Minibinder mutations against a helix-turn-helix Psq domain protein

The site poses a mixed chemical problem: its helices expose methionine and leucine side chains among acidic ones, beside a tail crowded with aspartate and glutamate. A binder has to cover greasy surface while accommodating negative charge. The target is a helix-turn-helix Psq domain protein from Methanocaldococcaceae, and the binder is a 66-residue helical miniprotein. All structures and binding outcomes here come from computation, not measurement.

Target sequence: MIEINKIVSWKEIEKIKEMAKKDVIIVRMPKSVYNHKKMKYKIEALKEIPTIVINVEEKQRGRKKKIQNDILEKAIELINNNYSIRETANELGIPKSTLWLYIKDIAKNAKMRLFKKLVLEYKEQLIKKGLYNGTIDMLFAELEMHLKLNDLEKAKNILTEIIMYVNDDLDEDEDDEEEY

Starting binder: SYEILKEVIRLWMAKMGVRTPRRIQYAINRGVAQRESGKLTRVQIYQRVDRLINRFAAKEAAEAAQ

Here is the predicted structure of the unmutated complex.
């Protein structure tokens, strides 16, 4: 979690974006900072990152809002430790549907993070088994470009193509040894 | 899309130390046209291009060993 209590530089914004490549990052700030015109484009840049959650503090919040924020922060900690939404709800002792109401955007980002982890683990398996080649590298590179574009569906489709290629390698014969 | 495919191939060529020879550029352009007509899949395009890249990388390695 990062607190922004004053106007910050673009260098500090880029540092937060780098941290968000590996974990879901909570950025907490007062409403006065959030609404400051010098922060407008910096906040828009943070909002474009699916692993950044902006939590705006409001002075007029009651006891119920504090409890919701505590649940939210605990849920994010569990998601950062690779808990699923179901596992997170069980650990917090609340219904899955109640948890979903508080973390809809975080749950979407957790799916992306878990998928990225799965992709990396599979890629490392292929390298260790000696099955990694240029064709597979290019397929993973395209997959990763779709992840950067926040297109999880296309990334999943390419992962399926990689799995099928690895499992069905015998059917992709070298009939086209001919030149272009 | 076409731009993503071109960028992916350029990245792999850079990793292999291969410049974009005219033959690889033809393979890219033909592969895209054949994919748009439904004749080739993404995997088949990357396979064909990878074979060409490996041929050029091997040629450059042999020349460097002389």

The starting binder meets the target through helices 1 and 3 and serves as the first lead. Each design is made from the current lead and compared with it. All mutations are in the binder.

Design 1 carries p.Leu11Phe and p.Tyr46Lys. Predicted affinity is sharply down. Binder Leu11 in helix 1 only grazes target Met145, whereas Tyr46 in helix 3 lies against target Thr135, Met138 and Leu139 and hydrogen-bonds to Glu142. The variant cannot be placed reliably. Losing the ring is a plausible cause, though the mutations are not separated. The lead stays.

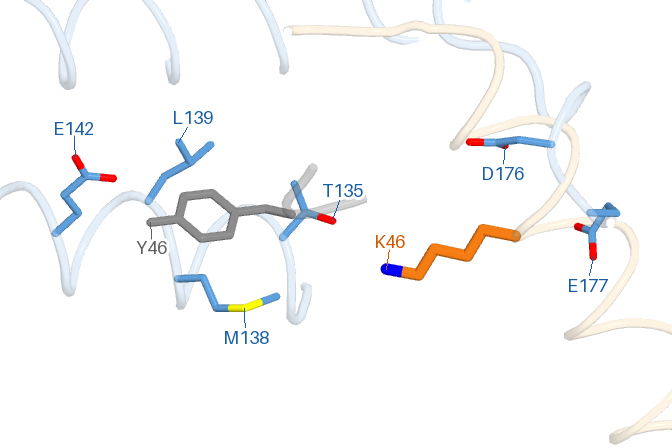
p.Tyr46Lys laid onto the earlier pose near target Thr135, Met138, Leu139 and Glu142, with the old side chain gray, the new orange and target residues blue. Throughout, dashed lines are the polar contacts of just the one model drawn; a bond that most other predictions lack is treated as absent in the text.

For design 2, p.Leu40Met with p.Arg42Thr, predicted binding strength holds about level. Loop position 40 makes no lasting contact either way. In helix 3, Thr42 gives up arginine's salt bridges to target Glu142 and Glu161, but still touches Leu139 and Ile158 and forms a backbone hydrogen bond to Glu161. Binder Arg35 now pairs with Glu142, which may compensate. Neither mutation is kept.

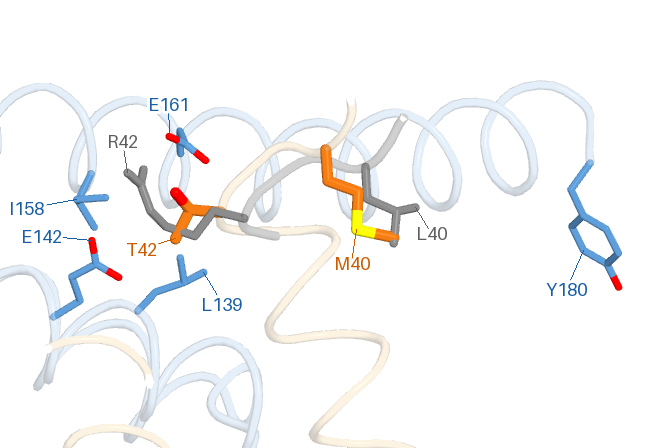
p.Arg42Thr and p.Leu40Met, with target Leu139, Glu142, Ile158 and Glu161.

With p.Ile4Leu and p.Leu52Ile, design 3 is predicted to bind more loosely. In helix 1, Leu4 adds target Met145 and His146 to isoleucine's contact with Glu142, while binder Ile9 loses Met138. Position 52 in helix 3 stays clear of the target. The contacts do not readily explain the decline, and the lead stands.

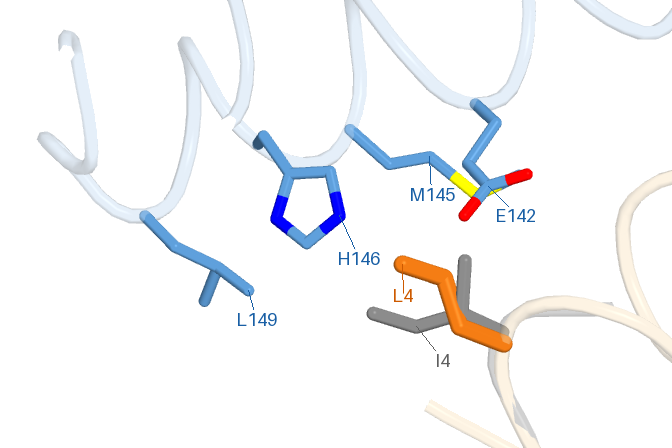
p.Ile4Leu, with target Glu142, Met145, His146 and Leu149.

After p.Ala27Gln and p.Arg51Lys in design 4, modelled binding deteriorates. Neither residue at position 27 in helix 2 holds a contact. In helix 3, binder Arg51 forms a salt bridge with target Glu174, while the shorter lysine only brushes Asp173 and Asp176. The lost pairing may contribute, and the design is set aside.

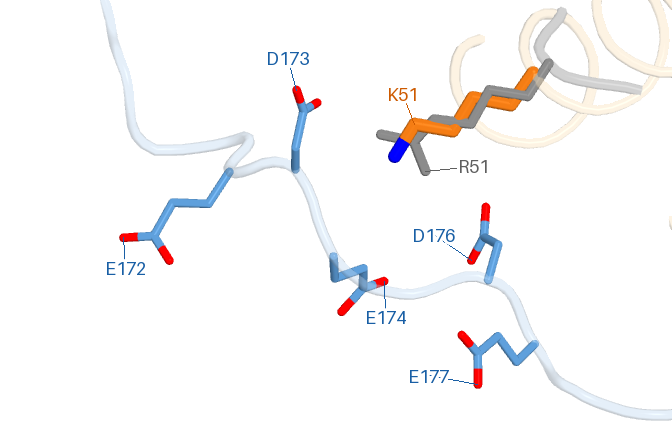
p.Arg51Lys, with target Asp173, Glu174 and Asp176.

Design 5 carries p.Arg42Lys and p.Tyr46Met. Predicted affinity falls steeply. No dependable pose emerges. Lysine keeps the charge and methionine is hydrophobic, but neither reproduces the original hydrogen bonding, and both helix 3 residues that engage target Glu142 change at once. The lead is unchanged.

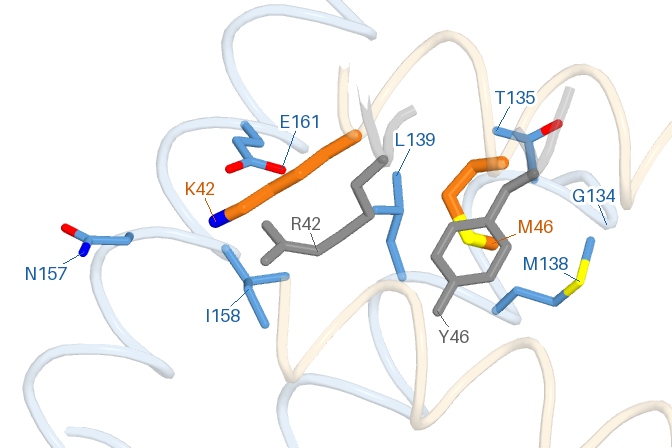
p.Arg42Lys and p.Tyr46Met laid onto the earlier pose, with target Thr135, Met138, Leu139 and Glu161.

For design 6, p.Glu7Ser with p.Val8Ala, predicted binding strength grows. In helix 1, Ser7 keeps glutamate's contact with target Met145. Val8 touches target Met138, Ala141, Glu142 and Met145, but Ala8 touches only Met138. Removing a negative charge near an acidic surface may help, as may reducing bulk between the helices. This becomes the current lead.

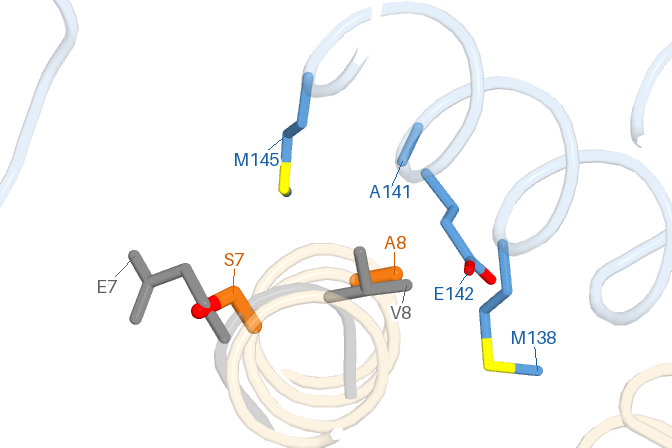
p.Val8Ala and p.Glu7Ser, with target Met138, Ala141, Glu142 and Met145.

With p.Tyr46Arg and p.Arg48Tyr, design 7 is predicted to bind far more loosely. The helix 3 swap removes the ring beside target Met138 and Leu139, along with the arginine paired with target Asp175. Its placement is uncertain, suggesting that keeping the same residue types nearby is not enough. It is dropped.

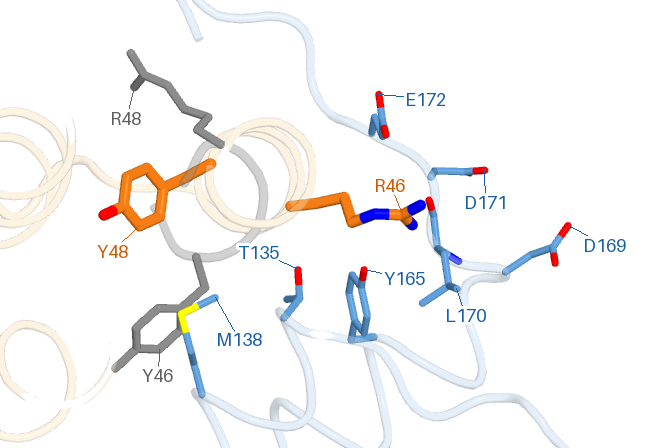
p.Tyr46Arg and p.Arg48Tyr laid onto the earlier pose, with target Thr135, Met138 and Tyr165.

After p.Arg42Asn and p.Tyr46Val in design 8, modelled binding deteriorates severely. Again there is no trustworthy pose. Asparagine cannot form arginine's salt bridges to target Glu142 and Glu161, and valine lacks tyrosine's reach and hydroxyl. Since design 2 tolerates a short residue at 42, suspicion falls mainly on position 46. The lead stays.

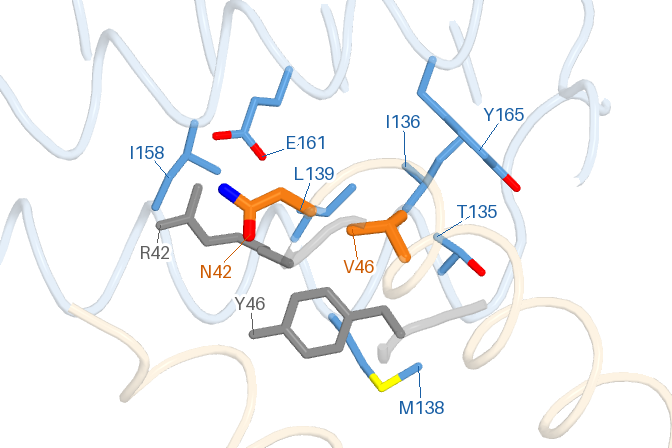
p.Arg42Asn and p.Tyr46Val laid onto the earlier pose, with target Met138, Leu139, Ile158 and Glu161.

Design 9 carries p.Ile4Leu and p.Tyr26Arg. Predicted affinity is up. Binder position 4 trades target Glu142 for His146 while keeping Met145, and binder Arg42 regains a contact with Ile158. Position 26 in helix 2 makes no stable contact, though its new positive charge could suit the acidic site. Leu4 also appears in design 3, with a different partner and background, so it cannot be credited alone. Both mutations enter the current lead.

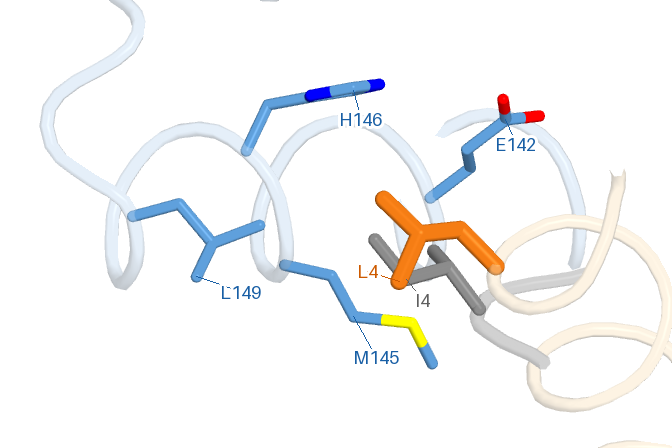
p.Ile4Leu, with target Glu142, Met145, His146 and Leu149.

For design 10, p.Trp12Tyr with p.Gly31Leu, predicted binding strength increases. In helix 1, the smaller Tyr12 retains tryptophan's contacts with target Gly134 and Met138 but releases Asp137. In helix 2, Leu31 reaches target Glu178 where glycine made no contact, and may also stabilize the helix. Binder Leu4 gains Leu149 and Ala8 gains Glu142, consistent with a closer fit. This is now the current lead.

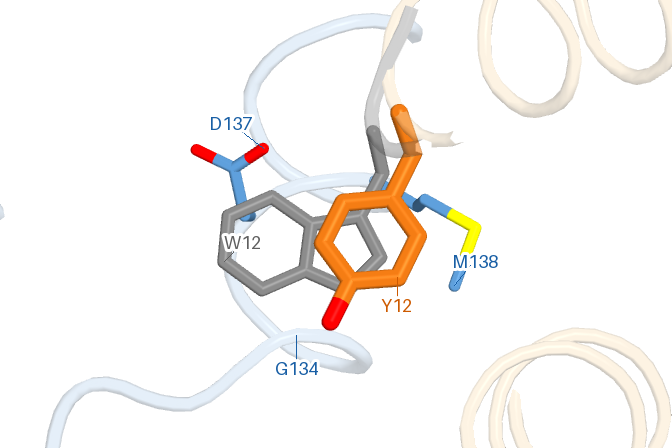
p.Trp12Tyr, with target Gly134, Asp137 and Met138.

With p.Arg48Lys and p.Leu52Ile, design 11 is predicted to bind much as before. Binder Arg48 now pairs with target Asp176, and lysine exchanges that salt bridge for a glancing contact with Asp173. Position 52 remains outside the interface. The bridge appears dispensable, perhaps because the tail is flexible. The lead is retained.

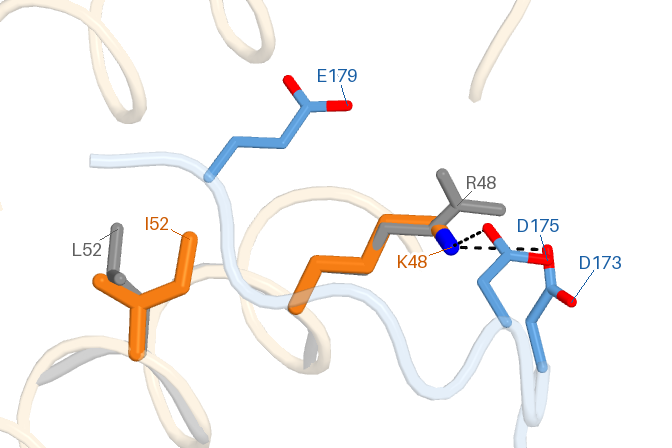
p.Arg48Lys and p.Leu52Ile, with the old binder laid onto the new pose near target Asp173, Asp175 and Glu179.

After p.Ser7Ala and p.Thr20Asn in design 12, modelled binding remains comparable. Binder Ala7 touches target Met145 as serine does, so the hydroxyl seems unnecessary. Loop position 20 has no persistent contact in either form. Neither mutation is carried forward.

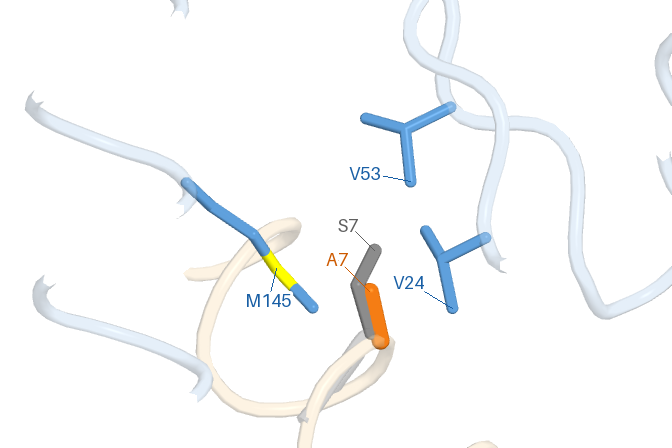
p.Ser7Ala, with the old binder laid onto the new pose near target Val24, Val53 and Met145.

Design 13 carries p.Ile24Met and p.Arg48Lys. Predicted affinity is down. Binder Lys48 loses target Asp176, Arg42 lies less closely against Glu161, and Asp50 loses Met138. Because design 11 tolerates Lys48, Met24 is the likelier cause. It makes no stable target contact, so it may act through the packing of helix 2. The lead stands.

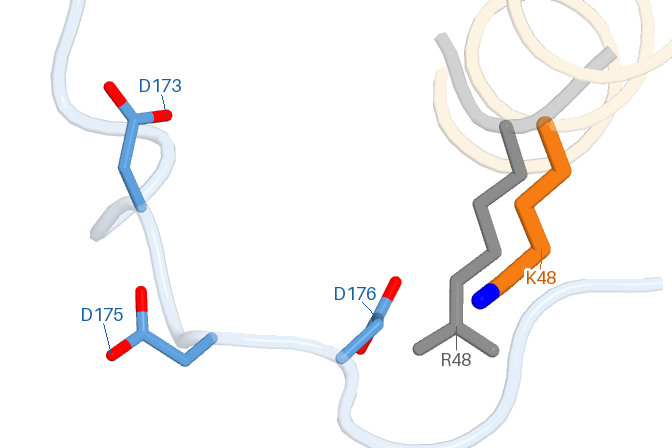
p.Arg48Lys, with target Asp173, Asp175 and Asp176.

For design 14, p.Ala33Gly with p.Arg48Lys, predicted binding strength is about unchanged. Position 33 in helix 2 stays off the target, and binder Lys48 again gives up target Asp176. This supports the inference that the salt bridge adds little. The design is not adopted.

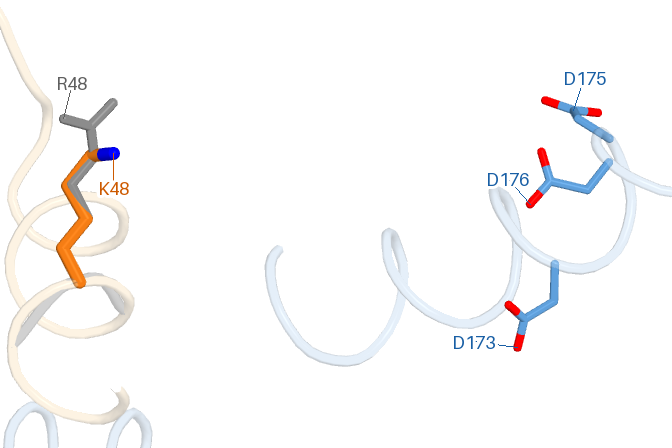
p.Arg48Lys, with target Asp173, Asp175 and Asp176.

With p.Leu4Ala and p.Arg51Val, design 15 is predicted to bind more weakly. Binder Leu4 covers target Met145, His146 and Leu149, but alanine reaches only Glu142, and the pose shifts. Position 51 has no lasting contact before or after. Lost hydrophobic coverage is a likely reason, though valine could also weaken helix 3. The lead stays.

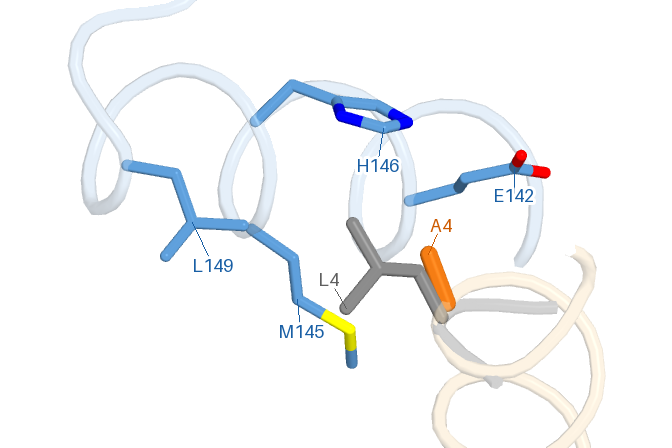
p.Leu4Ala, with target Glu142, Met145, His146 and Leu149.

After p.Ala27Met and p.Tyr46Lys in design 16, modelled binding deteriorates sharply. In the lead, binder Ala27 rests against target Tyr180, and Tyr46 retains its original contacts. The variant has no reliable placement. Methionine might crowd the tail, but the feature shared with design 1 is lysine in place of the central ring. Both mutations are discarded.

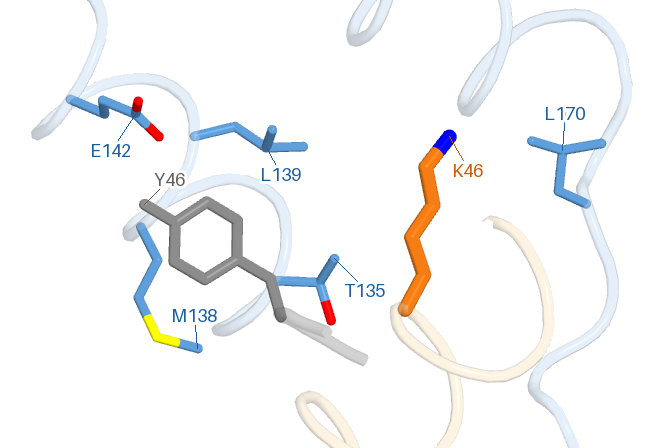
p.Tyr46Lys laid onto the earlier pose, with target Thr135, Met138, Leu139 and Glu142.

The best overall is design 10, which carries p.Ile4Leu, p.Glu7Ser, p.Val8Ala, p.Trp12Tyr, p.Tyr26Arg and p.Gly31Leu. It is predicted to bind far better than the starting binder, with a confidently modelled interface.

Final binder: SYELLKSAIRLYMAKMGVRTPRRIQRAINRLVAQRESGKLTRVQIYQRVDRLINRFAAKEAAEAAQ

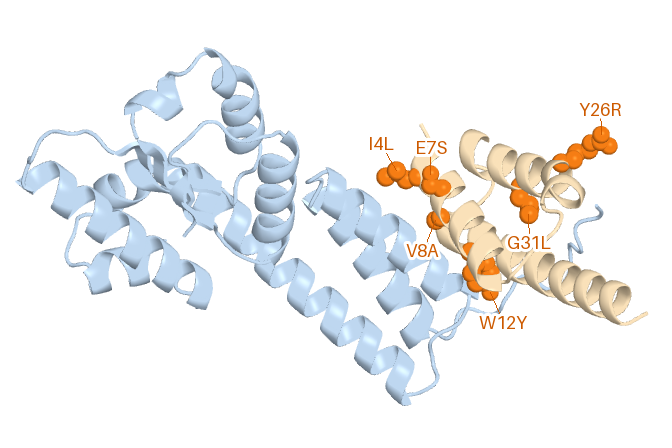
The final complex, with the target pale blue, the binder pale orange and side chains that differ from the start as orange spheres.

Above all, the predictions favor tyrosine at binder position 46, covering target Thr135, Met138 and Leu139 and hydrogen-bonding to Glu142. Around it in helix 3, Arg42 pairs with target Glu142 and Glu161, although threonine is tolerated. Binder Val43 and Gln47 meet target Tyr165, and Asp50 hydrogen-bonds to Thr135; these three are never varied.

In helix 1, the predictions favor leucine at 4 against target Met145, His146 and Leu149, small uncharged residues at 7 and 8, and tyrosine at 12 over Gly134 and Met138, with the unchanged Lys15 pairing with Asp137. Arg26 and Leu31 accompany gains in helix 2, and either arginine or lysine serves at 48 near the acidic tail. Every design changes two residues, so these preferences are inferences. The predictions argue most strongly against lysine, arginine, methionine or valine at 46, and more tentatively against shrinking Leu4 or replacing Ile24 or Arg51.